Biochemist: The target is the protein GrpE: MDKKNEQQEVREENDTSINQESETQVELEEEVVNEECETSSEKTDEKEVDDENVTDINSKLAEKKLQDELDELNDKYQRLQAEYANYRRRTQQEKETIGVFANEKIITELIPVIDSMERALDACEDKEDTMYKGISLVHKQLIDTLVKFGVEEIEAESKEFDPNLHLAVMQESVDGVEANQIVMVLQKGYKLGTKVVRPSMVKVSC

The starting minibinder is: MRRVLELNLEYMRELADSDDEEDYRRAARIYRAFENAEGEDEGEEELLEELFRLFERMWRRWRRRRRQ

Predicted complex (target, then binder):
């Protein structure tokens, strides 16, 4: 029955999206000035080694701690992004499935109409009758339309019984026919893509 | 009708533990095909009863999922 999901309409607003072309010429001043770098001063400081060594260690420990926290936060962010991407993909797939489901329902309701049309055509003795020809064209047009939506008749004539495609409702012992063979199709079945909308109702050999 | 019932019961047993909605729909089609059937003998009636019992179990499980 009606299940009210909390559906959040996610609105992405592009109100601030403006086509801005900024042609800023970045003129890099490449001045190769004579570098008066370095004079080798050979006098090394030795008095401050102990204090610098302790301060340097503490600074490296703090830097490492911050780096570890940054890495952890980045990992959490990446996992959240992956979870969100999976959620969006799953939601989009569900929307597509709902569309297929809606078409399936109307197709399911049309199949009995097709069955009735076929019975009427089979009952007609004069295949040259204008009415017969007109209904046959409508029938073909309807079938062609369903094919455009991906509907296919399930092949059952002279096939081995397959419970995924056929529904056995009668049995008959037929000389020279192995068990589990389809002897007769009592009602056509239809599938939509890989999904069986209605199995073929068949009589199987026993 | 015995062979037909045996085939459908075997298929229903394969579906019985599935939580897939498509498998439930397949089981429902089998159930509808035989819901008004009567067996010719006690053996056929037992097959029908087992088939109905399996589908009823699936239906109850399916109802519990919808409540949640």
């Amino acid at each position: 029955m009606d299940k009210k999901n909390e559906q959040q309409e996610v609105r992405e607003e592009n109100d601030t999206s403006i086509n801005q072309e900024s042609e800023t010429q970045v003129e890099l001043e490449e001045e190769v000035v004579n570098e008066e770098c370095e004079t080798s001063s050979e006098k090394t400081d030795e008095k401050e080694v102990d204090d610098e060594n302790v301060t340097d260690i503490n600074s490296k420990l703090a830097e490492k701690k911050l780096q570890d926290e940054l890495d952890e936060l980045n990992d959490k962010y990446q996992r959240l992004q992956a979870e969100y991407a999976n959620y969006r993909r799953r939601t989009q797939q569900e929307k597509e499935t709902i569309g297929v489901f809606a078409n399936e329902k109307i197709i399911t309701e049309l199949i009995p109409v097709i069955d009735s049309m076929e019975r009427a055509l089979d009952a007609c003795e004069d295949k040259e009758d204008t009415m017969y020809k007109g209904i046959s064209l409508v029938h073909k047009q309807l079938i062609d339309t369903l094919v455009k939506f991906g509907v296919e008749e399930i092949e059952a004539e002279s096939k081995e019984f397959d419970p995924n495609l056929h529904l056995a409702v009668m049995q008959e012992s037929v000389d020279g026919v192995e068990a589990n063979q389809i002897v007769m199709v009592l009602q056509k079945g239809y599938k939509l893509g890989t999904k069986v909308v209605r199995p073929s109702m068949v009589k199987v050999s026993c | 009708m015995r062979r037909v019932l045996e085939l459908n019961l075997e298929y229903m047993r394969e579906l019985a533990d599935s939580d897939d909605e498509e498998d439930y729909r397949r089981a429902a089609r089998i159930y509808r095909a035989f819901e008004n059937a009567e067996g010719e003998d006690e053996g056929e009636e037992e097959l029908l009863e087992e088939l109905f019992r399996l589908f009823e179990r699936m239906w109850r499980r399916w109802r519990r999922r919808r409540r949640q």

Structural biologist: Every structure and every effect on binding here comes from a computational prediction, not a measurement.

Biochemist: Imagine a design that differs only by Y11I, in the binder's first helix. The starting binder has no reliable pose, so its tyrosine has no assignable contacts. How does the affinity compare?

Structural biologist: Predicted affinity is lower. This design cannot be placed reliably either, so contacts offer no explanation. The starting binder remains the parent sequence, the one we build on.

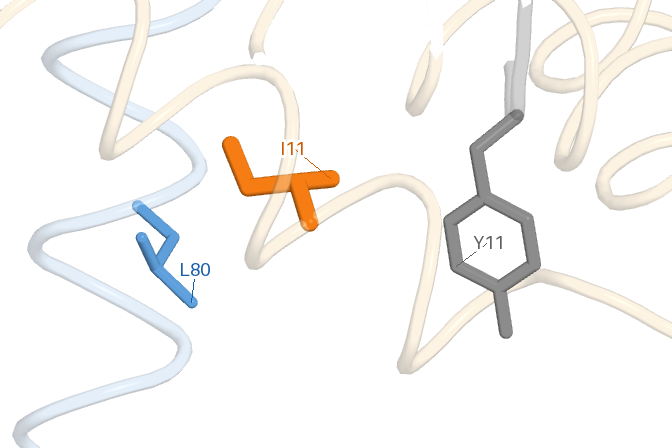
Y11I near target L80, with the old binder overlaid on the new pose, the old side chain gray, the new one orange and the target residue blue. The close-ups each come from a single predicted structure, whose polar contacts are dashed; the text counts only contacts that most of the models share.

Biochemist: Briefly, what is the expected effect of M1Y, at the binder's N-terminus, where the methionine's contacts are also unknown?

Structural biologist: It is expected to diminish binding. There is still no trustworthy pose to say why, and the methionine stays.

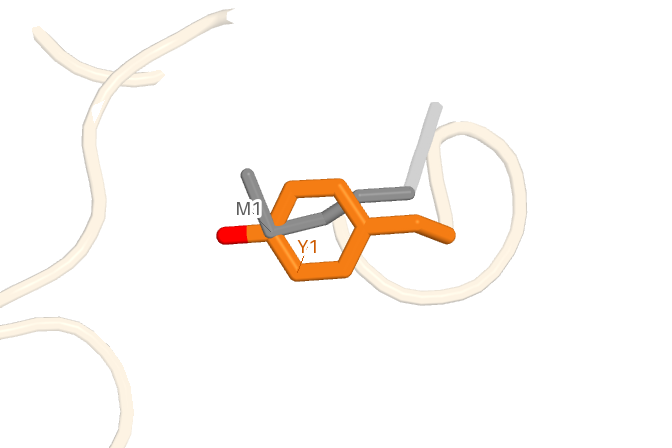
M1Y, with the old binder overlaid on the new pose and no target residue close enough to draw.

Biochemist: V4I enlarges a first-helix valine with no established partner. Can this design out-bind the parent sequence?

Structural biologist: No, it is predicted to fall short. Its placement stays uncertain, so I cannot tie that to any contact. The edit is dropped.

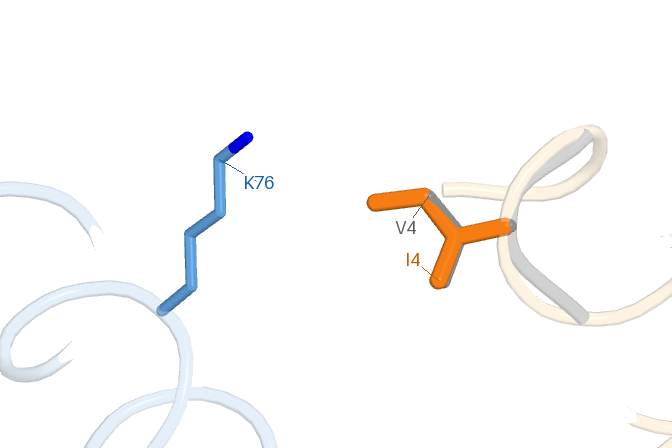
V4I near target K76, with the old binder overlaid on the new pose.

Biochemist: R29W replaces a second-helix arginine whose contacts are likewise undefined. Does it bind more poorly, as my colleague thinks?

Structural biologist: No, it is predicted to bind more strongly. The binder now takes a definite pose, with its W29 against target P199. The broad indole ring probably supplies a nonpolar anchor that a flexible, charged arginine cannot. This becomes the parent sequence.

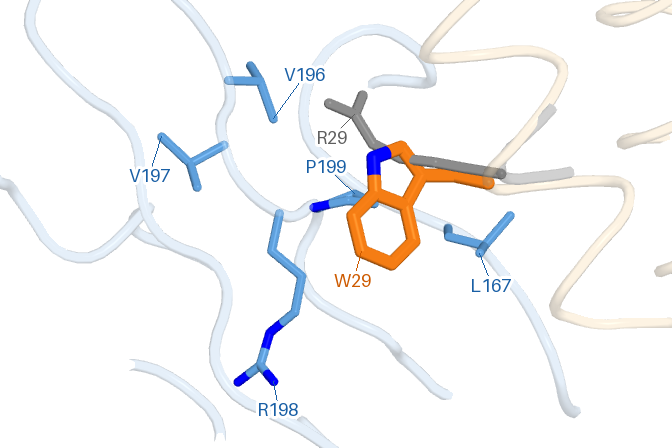
R29W with target L167, V196, V197, R198 and P199.

Biochemist: L7M changes a first-helix leucine that just grazes target N180 and V204. Is this a stronger binder?

Structural biologist: No, it is modelled as binding about as well. The methionine rests against target F161, but exchanging similarly sized nonpolar side chains apparently gains little. We keep the leucine.

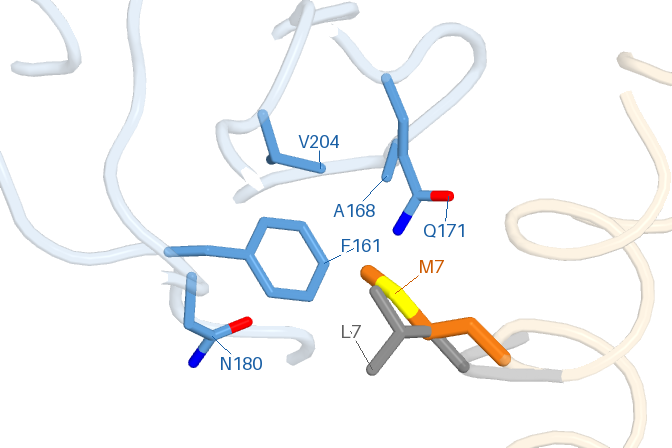
L7M with target F161, A168, Q171, N180 and V204.

Biochemist: M1S shortens the terminal methionine, which only brushes target Q171. Good idea or bad idea for binding?

Structural biologist: Neither, really. Predicted binding holds steady. Serine brushes the same residue, while binder V4 loses its packing against target A168. The terminal side chain seems to contribute little, and the edit is not kept.

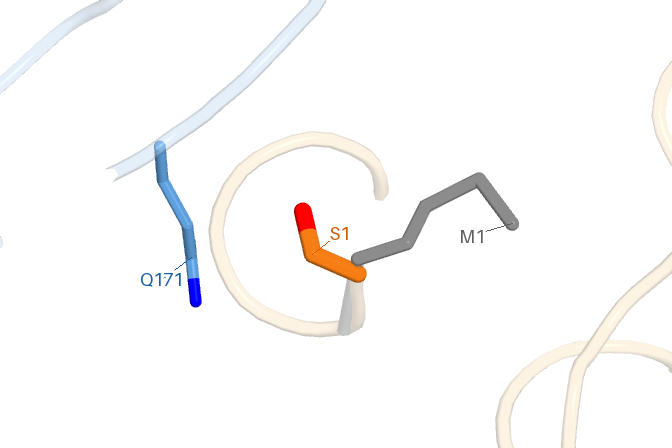
M1S beside target Q171.

Biochemist: Binder Y11 now lies against target P163 and hydrogen-bonds to its backbone and to target N164. Suppose the only edit is Y11L. How does affinity compare?

Structural biologist: Computed affinity is roughly unchanged. Leucine keeps the contact with target P163 but forms no such hydrogen bonds, suggesting they bring little net benefit. The parent sequence stands.

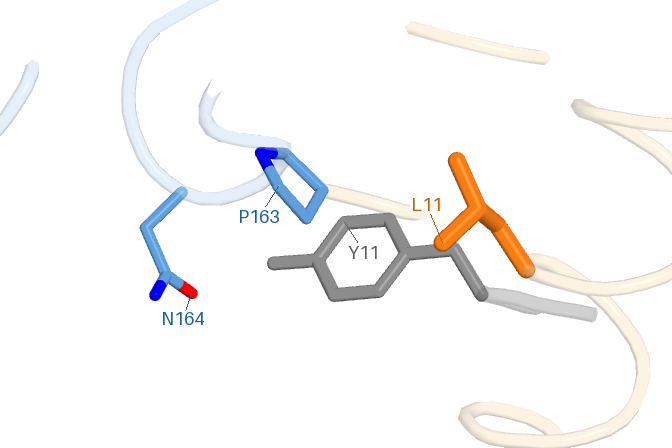
Y11L with target P163 and N164.

Biochemist: What effect should I expect from W29F, which puts a smaller ring where the binder's tryptophan meets target P199?

Structural biologist: Essentially no effect on binding is expected. Phenylalanine lies along target V197, R198 and P199, so either aromatic ring seems able to cover this patch. Tryptophan stays.

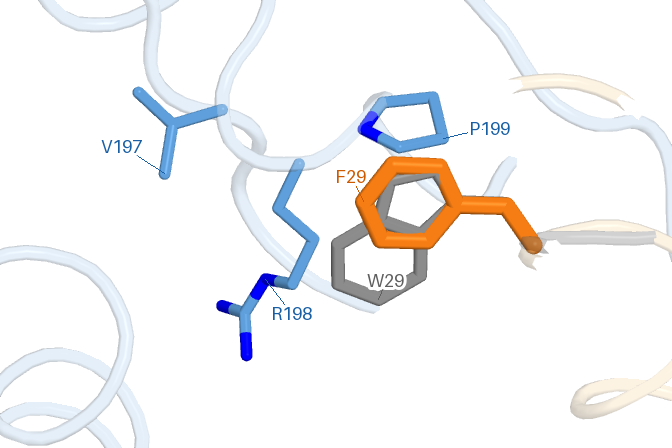
W29F with target V197, R198 and P199, the old binder overlaid on the new pose.

Biochemist: Y11F removes the hydroxyl from the binder tyrosine that hydrogen-bonds to target P163 and N164. Can it out-bind the parent sequence?

Structural biologist: Yes, the prediction is that it can. Phenylalanine packs against both residues without hydrogen bonding. It may avoid the cost of stripping water from a hydroxyl while keeping a flat ring that leucine lacks. Y11F joins R29W in the parent sequence.

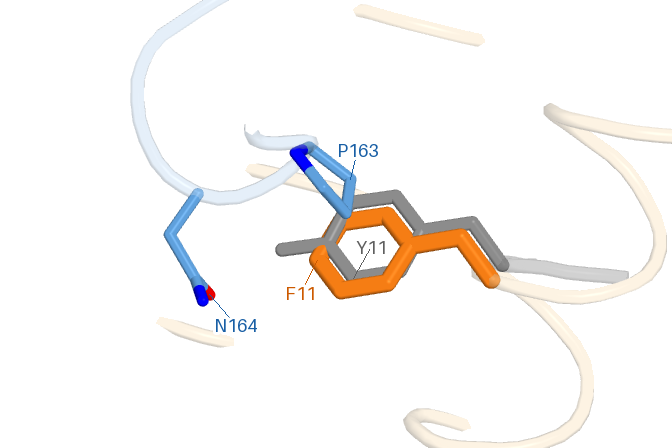
Y11F with target P163 and N164.

Biochemist: A33W replaces a second-helix alanine that sits against target L167. My colleague expects poorer binding. Is that so?

Structural biologist: Yes, predicted binding is far poorer. The tryptophan reaches target L167, V169 and M201, but the pose shifts, and binder W29 trades target V196 for R198. The bulk probably pushes the helix out of a better fit, so alanine stays.

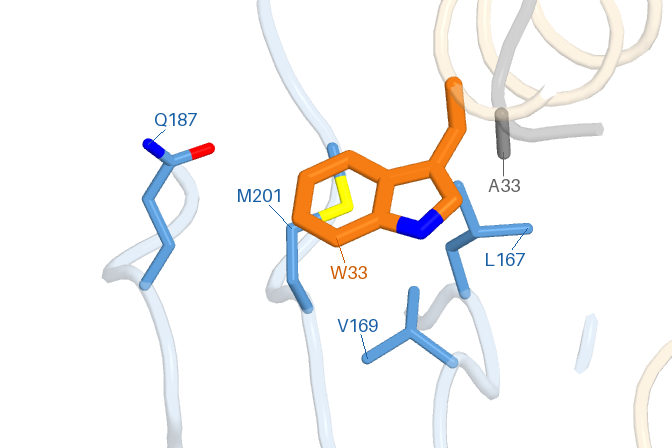
A33W with target L167, V169, Q187 and M201.

Biochemist: W29R restores arginine where the binder's tryptophan now touches target V196 and P199. Is that design a stronger binder?

Structural biologist: No, it is predicted to be much weaker, and it no longer has a dependable pose. Binder F11 apparently cannot hold the interface without the aromatic anchor. The edit is discarded.

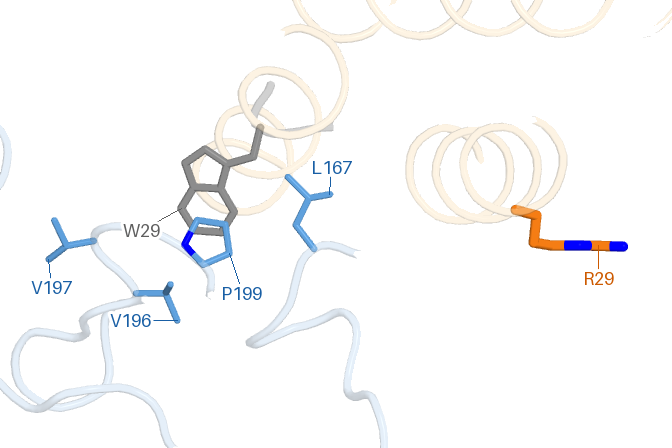
W29R overlaid on the earlier design's pose, with target L167, V196, V197 and P199.

Biochemist: R3H changes a first-helix arginine that leans on target Q171 and makes a backbone hydrogen bond to it. Good idea or bad?

Structural biologist: Good idea, as predicted affinity rises. Histidine keeps the backbone bond, hydrogen-bonds to target N180 and packs against target C206. Its compact polar ring may suit these loop residues better, though the pose also shifts, so the gain may not be purely local. R3H is carried forward.

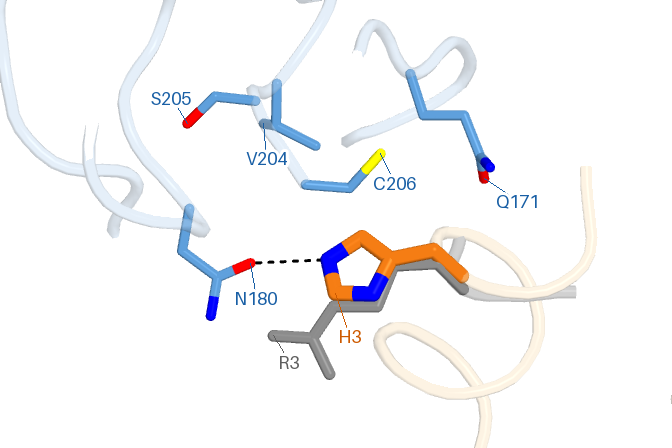
R3H with target Q171, N180, V204, S205 and C206.

Biochemist: Picture the parent sequence with just M58Y, at a third-helix methionine that has no consistent contact with the target. How does its affinity compare?

Structural biologist: Predicted affinity is comparable. Binder W29 picks up target V197, but the tyrosine finds no lasting partner either, which likely explains the tie. We retain methionine.

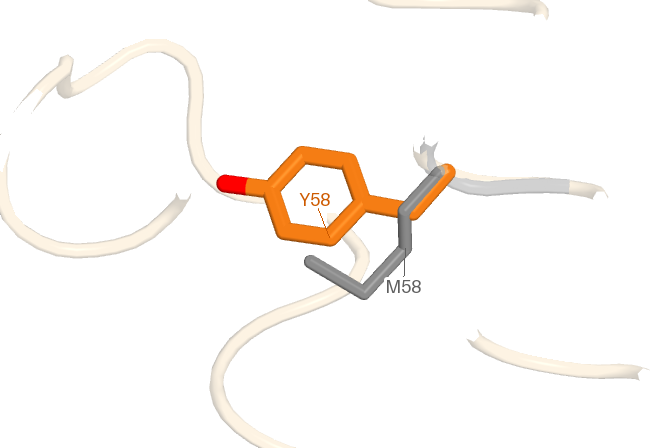
M58Y, with no target residue near enough to draw.

Biochemist: With H3 in the binder, its W29 still rests on target V196 and P199. What is the expected effect of W29R in this background?

Structural biologist: It is expected to diminish binding sharply. The binder's placement again becomes uncertain, suggesting that the histidine's contacts cannot substitute for the anchor. Tryptophan remains.

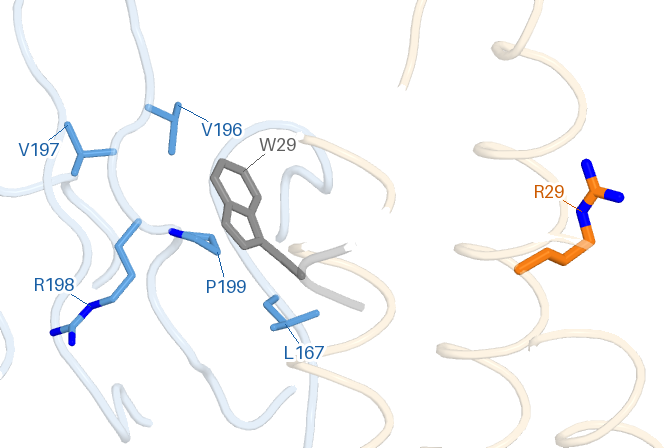
W29R overlaid on the earlier design's pose, with target L167, V196, V197, R198 and P199.

Biochemist: E22D shortens a second-helix glutamate that packs against target K195 and forms a salt bridge with it. Can this design out-bind the parent sequence?

Structural biologist: No, they tie in the prediction. Aspartate keeps the salt bridge but loses the packing, while binder W29 gains contact with target V197. Charge may matter more than length here. The edit is not adopted.

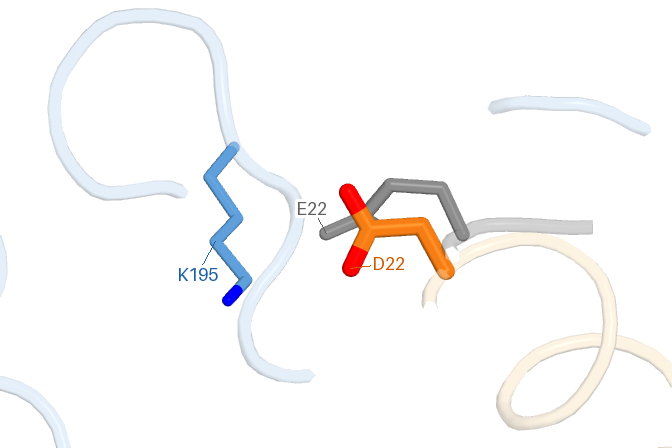
E22D beside target K195.

Biochemist: Which design is best overall?

Structural biologist: The one carrying R3H, Y11F and R29W, which has a confidently modelled interface and is predicted to bind far better than the start: MRHVLELNLEFMRELADSDDEEDYRRAAWIYRAFENAEGEDEGEEELLEELFRLFERMWRRWRRRRRQ

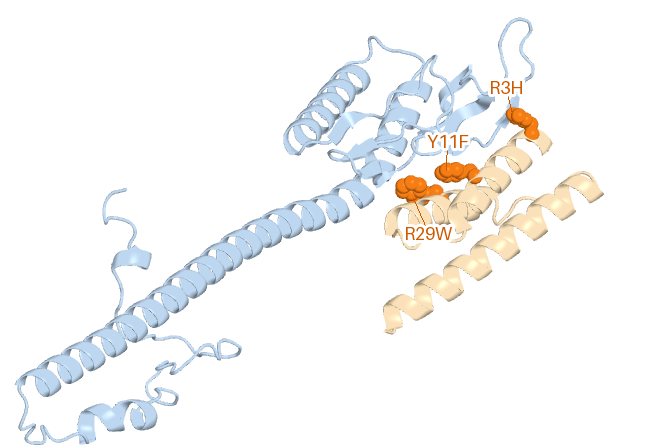
The final complex, with the target pale blue, the binder pale orange and the side chains changed by R3H, Y11F and R29W as orange spheres.

Biochemist: So what does this target want from a binder?

Structural biologist: Above all, the predictions favor an aromatic ring at binder position 29, against target P199 and the strand before it. Tryptophan and phenylalanine do about equally well. They also favor phenylalanine at position 11, on target P163, and histidine at position 3, by target Q171, N180 and C206.

Other contacts surround these, though their importance is less well tested. In the first helix, binder V4 lies along target A168 through Q171, binder L7 meets target F161 and N180, and binder N8 hydrogen-bonds to the backbone of target A168. In the second, binder I30 and A33 cover target L167, binder R25 pairs with target E104, and binder R26 engages target N164. Either acidic residue at binder position 22 can pair with target K195.

The predictions argue most strongly against arginine at position 29 and the bulk of tryptophan at position 33, and they show no gain from the edits at the N-terminal residue or in the third helix.